A tryptophan on a helix, with a second tryptophan one turn along, marks this site on a reverse transcriptase zinc-binding domain-containing protein from Paniceae. The binder is a 78-residue minibinder.

Target: MKQIAGNISGAPTEEIAFHLFFSCTFSKSCWQAINIIRRDNLHFFQMMKRARQDFQHWFFMEVFIIATWHIWKQRNNLIFEGKRTTVGGWFSNFIDEARLQAHRIKEDKRQAFLSWADSVHLS

Starting binder: MAEEDLEELEDLKEFAKFFKKEEEKELKKMIKDLKKDDKDDDKDVKKLEKKLDMLEEFFDFFFKFVDKLIKELKKKMN

Modelled complex:
Amino acid sequence: MKQIAGNISGAPTEEIAFHLFFSCTFSKSCWQAINIIRRDNLHFFQMMKRARQDFQHWFFMEVFIIATWHIWKQRNNLIFEGKRTTVGGWFSNFIDEARLQAHRIKEDKRQAFLSWADSVHLS
Amino acid sequence: MAEEDLEELEDLKEFAKFFKKEEEKELKKMIKDLKKDDKDDDKDVKKLEKKLDMLEEFFDFFFKFVDKLIKELKKKMN
Repeated sequence: MKQIAGNISGAPTEEIAFHLFFSCTFSKSCWQAINIIRRDNLHFFQMMKRARQDFQHWFFMEVFIIATWHIWKQRNNLIFEGKRTTVGGWFSNFIDEARLQAHRIKEDKRQAFLSWADSVHLS
Repeated sequence: MAEEDLEELEDLKEFAKFFKKEEEKELKKMIKDLKKDDKDDDKDVKKLEKKLDMLEEFFDFFFKFVDKLIKELKKKMN
């Protein structure tokens, strides 16, 4: 039921959407705060593969989804409510969501995820 | 190795589906609550509906990305 998305003639819409979330200065600072270093000279797919390799935990993609989603929400708060976005505010929301979502991760992987979330701190 | 990576990506799809569904549910509840209160908040409803559209677009592209990774892994396993 996505008539609008189906009317886009295969343009690189997914590349544009991911680029917007990952290329702005705010987004870069958020990724840096959780020690995920984005390499701007790489195409998105290669950037993701490299970041996953550097992260070295099996829950990289869960972290990536939660972090990216909260970047989207912070940008929408600025647009629709005029609220300033801060890396500290993003980080607080990210950590709270990560702990909430941990219960949906397989039990044998959950403790590593929670231990990682407890170890990440803003400098 | 490749089999463990494939399992991780399929587990990720289930996590992402659940995560998207919960965020979609929250946005729809906010829209329903605004319409129920009979407020003249048409601009606020339209903003939330735009957020819902962007949520759908983001996860549609995310699932395409994950499916591409799965396809590449399956090729290497052959």

All structures and binding changes here come from computation, not experiment. Each mutant is compared with the reference, the best design so far, and swaps always refer to the binder.

## Mutant 1: E23H

With E23H, predicted binding goes up. The starting binder has no reliable pose, but now H23, on helix 1, rests against target W69 and hydrogen-bonds to target E97. Histidine plausibly suits both neighbours, offering a ring and a donor where glutamate might repel E97. This becomes the reference.

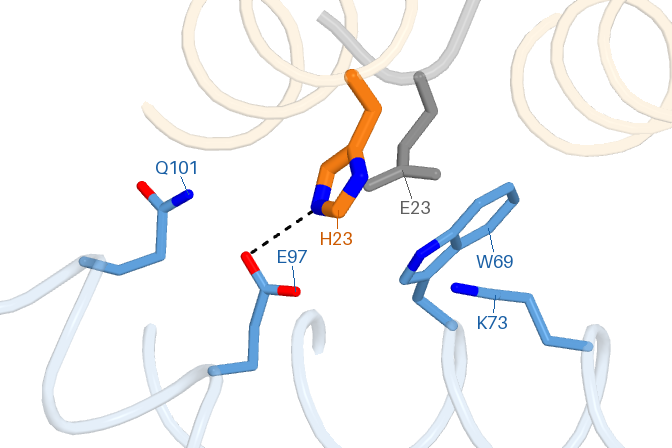
E23H near target W69, K73, E97 and Q101, with the old side chain gray, the new one orange and target residues blue. The close-ups each come from a single predicted structure, whose polar contacts are dashed; the description keeps to bonds found in a majority of the models.

## Mutant 2: L9F/F18Y/L55F/F58V

Once L9F/F18Y/L55F/F58V is introduced, the modelled interaction is essentially unaltered. On helix 1, F9 reaches target R52 and Y18 still touches R104. On helix 2, F55 adds target W72, while the small V58 keeps only F21, losing I65, T68 and both tryptophans. Gains and losses may cancel, and the reference stays.

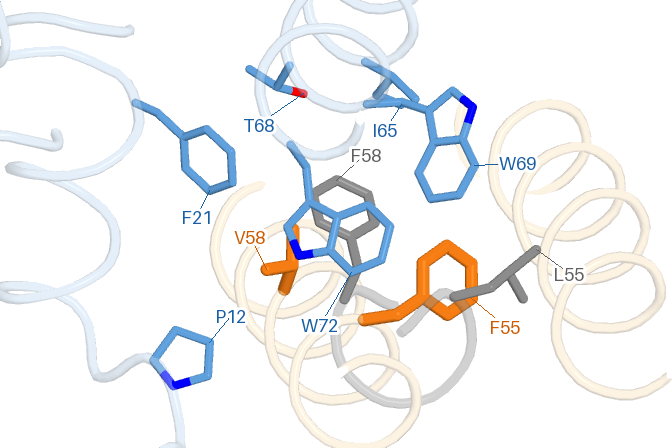
F58V and L55F beside target F21, I65, T68, W69 and W72.

## Mutant 3: D5G/K76D

Relative to the reference, D5G/K76D hardly alters the predicted association. Glycine gives up the salt bridge to target R52, and binder position 76 has no lasting contact either way. The bridge appears dispensable, though neither swap is kept.

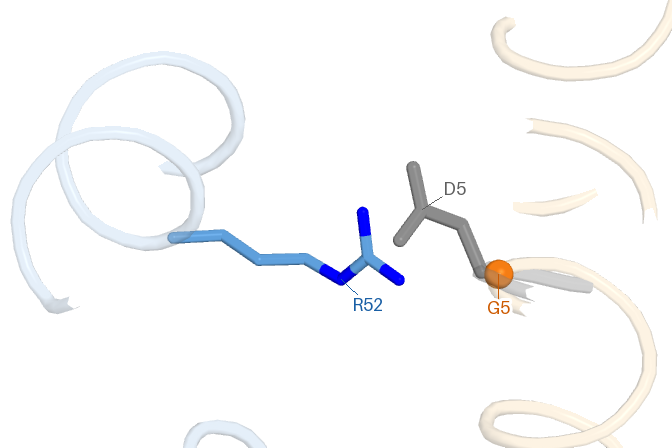
D5G near target R52, with the old binder laid onto the new pose.

## Mutant 4: F15Y

For F15Y, computed binding holds. Tyrosine retains contact with target E62 and I65 but loses I66. The added hydroxyl brings no evident benefit, and F15 remains.

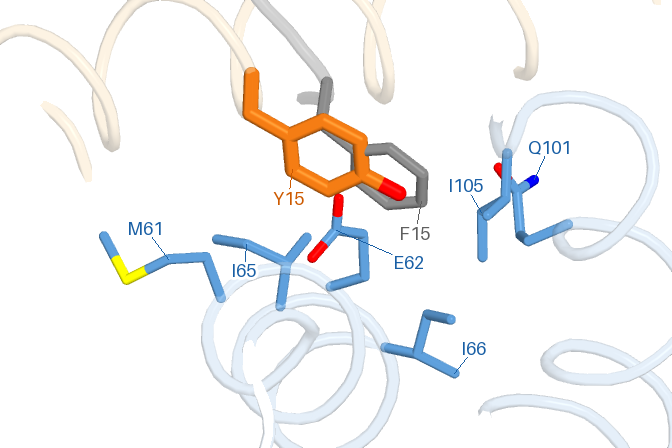
F15Y among target M61, E62, I65, I66, Q101 and I105.

## Mutant 5: E22L/L69M

The affinity of E22L/L69M is estimated to be close to that of the reference. Leucine trades a salt bridge with target R104 for glancing contacts with E97, L100 and Q101. The flexible M69 reaches target M48 as well as F45, perhaps compensating. Neither is adopted.

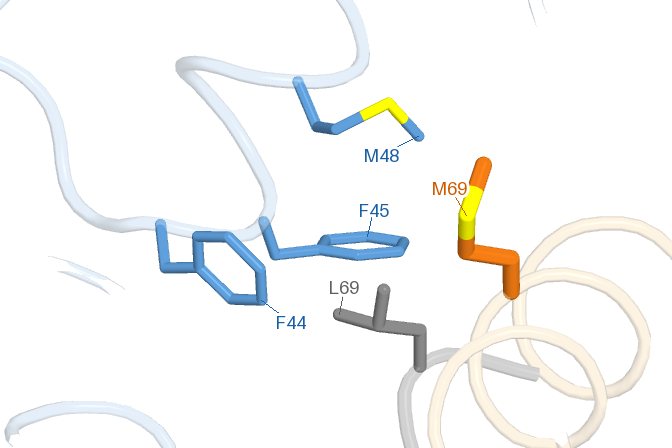
L69M beside target F44, F45 and M48.

## Mutant 6: D11L/L55Y/E57K/L73F

D11L/L55Y/E57K/L73F is predicted to reduce affinity sharply, and no reliable pose remains. Of the original residues, only L55 makes a firm contact, with target W69, while D11 grazes K106. A bulky, polar tyrosine may fit poorly there, but no swap can be singled out. The set is dropped.

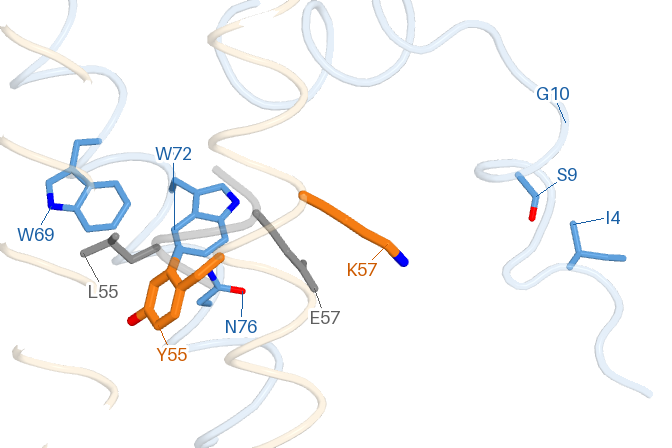
L55Y and E57K with target I4, S9, G10, W69, W72 and N76.

## Mutant 7: D11N/F18G/E22Q/E24Q

With D11N/F18G/E22Q/E24Q, predicted binding rises greatly. Where binder F18 lay against target R104, G18 hydrogen-bonds to it through the backbone. Q22 replaces its salt bridge with hydrogen bonds to target Q101 and R104. N11 still grazes K106, Q24 has no lasting partner, and binder L69 gains target M61.

Removing the ring may let helix 1 settle closer, while the amide can both donate and accept hydrogen bonds. Credit belongs to the set, which becomes the reference.

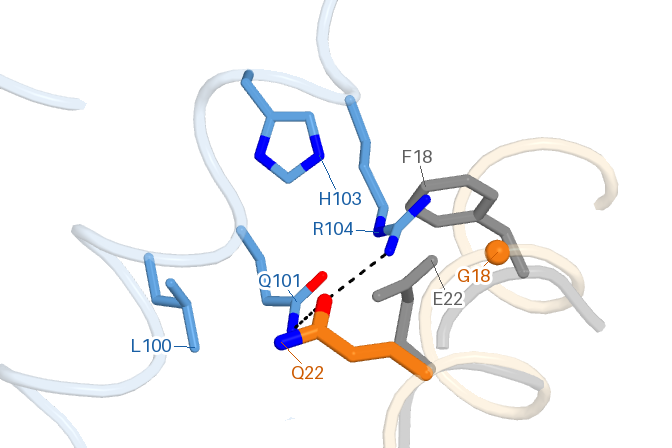
E22Q and F18G beside target L100, Q101, H103 and R104.

## Mutant 8: K68E

Once K68E is introduced, the modelled interaction weakens. Both side chains lie against target F45 from helix 2, so the contacts do not explain the loss. Lysine's longer, positively charged chain may suit the ring better. K68 stays.

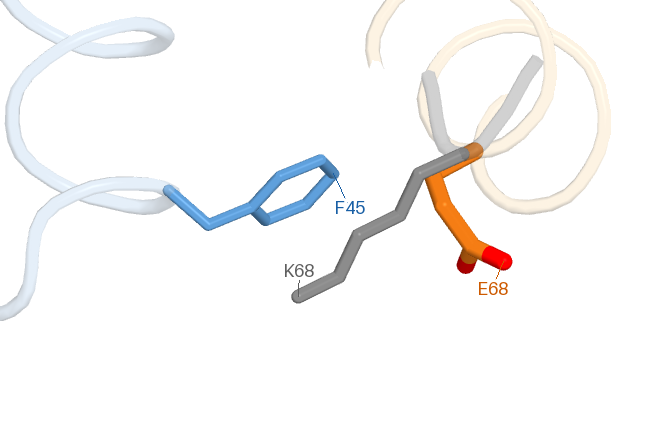
K68E next to target F45.

## Mutant 9: E8N/K46A

Relative to the reference, E8N/K46A strengthens the predicted association. Position 8 exchanges a salt bridge with target R52 and contact with W58 for a hydrogen bond to K109. Position 46 has no lasting contact before or after, and binder F65 loses target M61. The contacts give no clear reason for the gain, but both swaps carry forward.

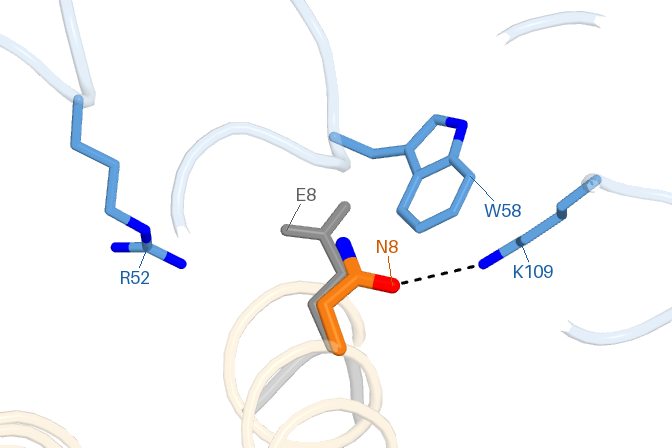
E8N among target R52, W58 and K109.

## Mutant 10: K68Q

For K68Q, computed binding worsens greatly. In this reference, K68 both leans on target F45 and forms a salt bridge with target E14. Glutamine loses the bridge and only brushes the ring. Binder M54 also loses target F80, and binder E57 loses G10 and A11. Both replacements at 68 remove length and positive charge, suggesting that these matter. Lysine remains.

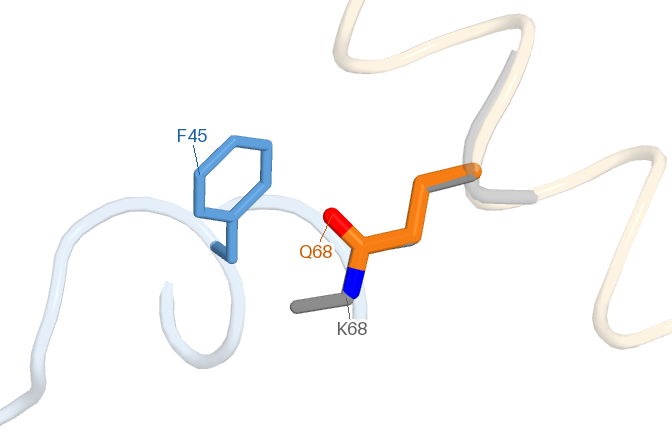
K68Q near target F45, with the old binder laid onto the new pose.

## Mutant 11: K51D

The affinity of K51D is estimated to be higher than that of the reference. Lysine only skims target N77 and E81, whereas aspartate hydrogen-bonds to W72 and N76. Its short carboxylate is a natural acceptor for indole and amide donors.

The pose also shifts: binder L27 meets target W69 and binder K43 engages F80, while binder M54 releases W72, N76 and F80. The gain may reflect this whole rearrangement. D51 joins the reference.

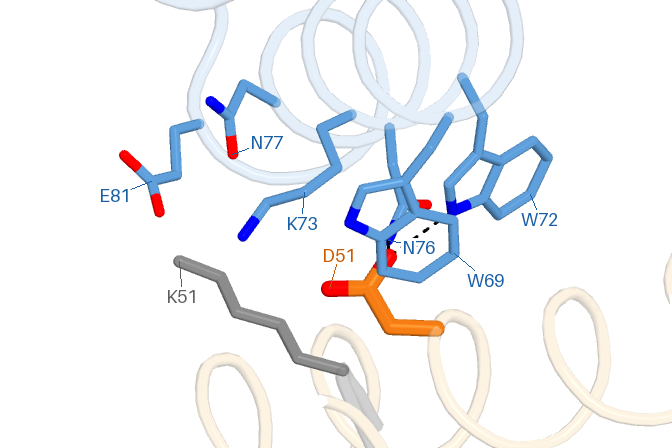
K51D among target W69, W72, K73, N76, N77 and E81.

## Mutant 12: E56G

E56G is predicted to be affinity-neutral. Neither residue makes lasting contact with the target, and glycine's usual cost to a helix does not show here. The reference is unchanged.

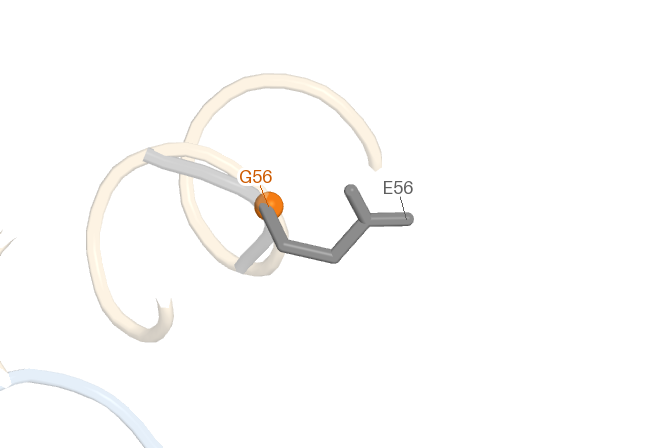
E56G, with no target residue close enough to be drawn.

## Mutant 13: K50A

With K50A, predicted binding stays put. Alanine still touches target F80, suggesting that the base of the side chain suffices. Binder K47 gains target N77, while binder F19 loses I66 and M54 loses F21. K50 is retained.

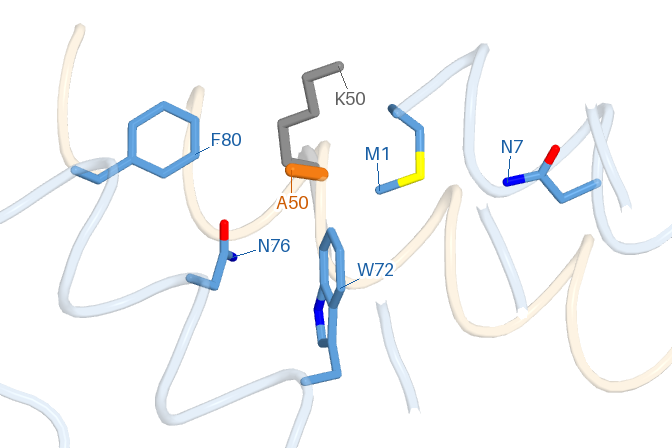
K50A with target M1, N7, W72, N76 and F80.

## Mutant 14: F19L/L55F/F62L/E72K

Once F19L/L55F/F62L/E72K is introduced, the modelled interaction weakens severely. Binder F19 spans target I65, I66, W69, E97 and Q101, but leucine reaches only Q101. L62 loses target M61, and K72 forfeits both F45 and the salt bridge to K49. F55 adds W72, but the pose shifts and binder D5, L27 and K43 lose interactions. The missing F19 ring and the charge reversal are plausible causes, though neither is tested alone. All four swaps are discarded.

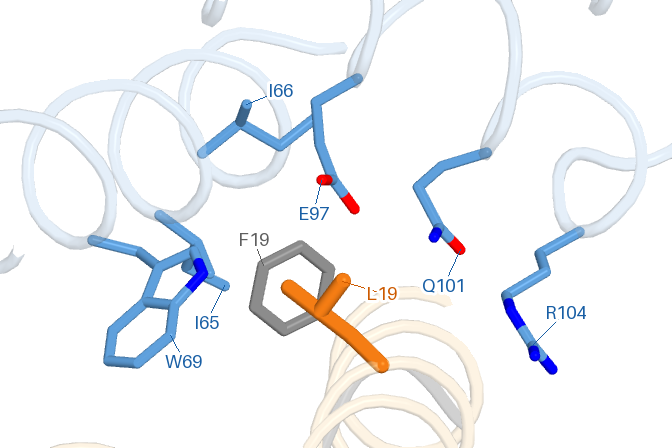
F19L among target I65, I66, W69, E97, Q101 and R104.

## Mutant 15: L12A/F58I/V66L

Relative to the reference, L12A/F58I/V66L strengthens the predicted association. A12 keeps target M61 but lets go of E62, and L66 reaches M61 where valine did not. I58 keeps target T68 and gains W72, giving up F18, F64 and I65. Binder F62 moves from target M61 to F64. Redistributing hydrophobic bulk may improve the fit, and the trio becomes the reference.

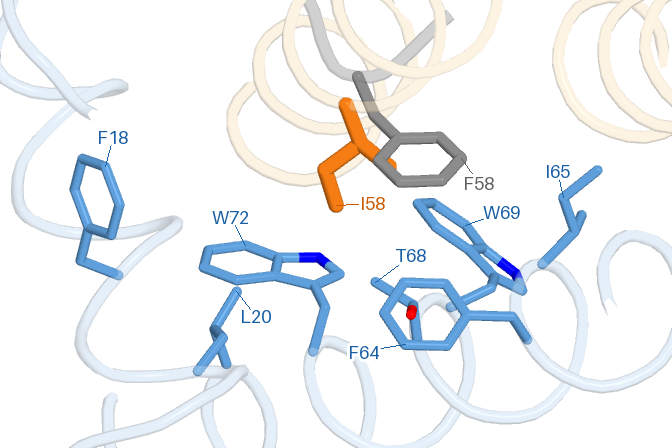
F58I among target F18, L20, F64, I65, T68, W69 and W72.

## Mutant 16: F62S

For F62S, computed binding holds. Serine keeps target I65 but loses F64 and T68, while smaller contacts rearrange along both helices. The contacts do not explain why losing this ring costs so little. The reference stands.

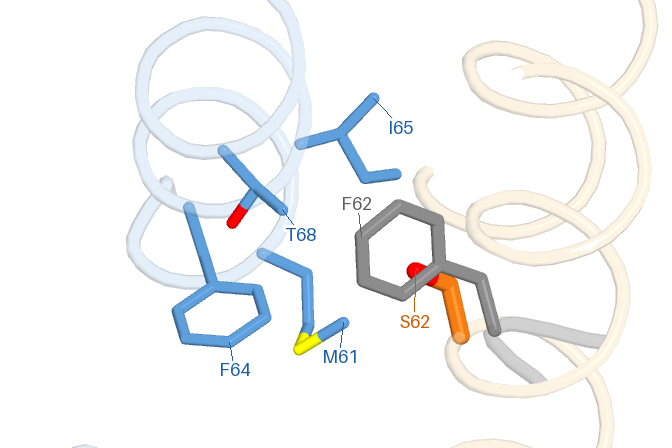
F62S beside target M61, F64, I65 and T68.

## What the predictions favor

The best design is mutant 15, predicted to bind far better than the start, with a confidently modelled interface.

Final binder: MAEEDLENLENAKEFAKGFKKQHQKELKKMIKDLKKDDKDDDKDVAKLEKDLDMLEEIFDFFFKFLDKLIKELKKKMN

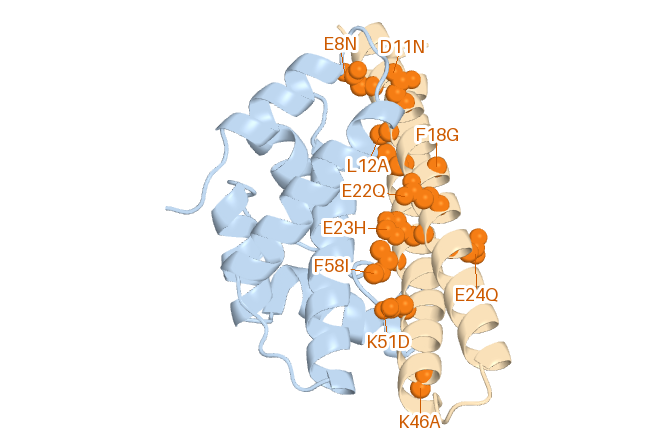
The final complex, with the target pale blue, the binder pale orange and side chains that differ from the start as orange spheres.

The predictions favor a hydrophobic centre with well-matched polar edges. Binder F15 and F19 cover target I65 and I66, L27 and L55 meet W69, and I58 lies against T68 and W72. Binder F65 and L69 cover target F45.

The clearest single-swap evidence supports histidine at binder position 23 facing target E97, aspartate at 51 facing W72 and N76, and lysine at 68 beside F45. Glycine at 18 and glutamine at 22, both facing target R104, are favored as part of a group, as are the nonpolar A12 and L66 around M61.

Binder positions 50, 56 and 62 tolerate smaller residues. The predictions argue against glutamate or glutamine at 68 and, less certainly, against shrinking F19, reversing the charge of E72 or placing tyrosine at 55.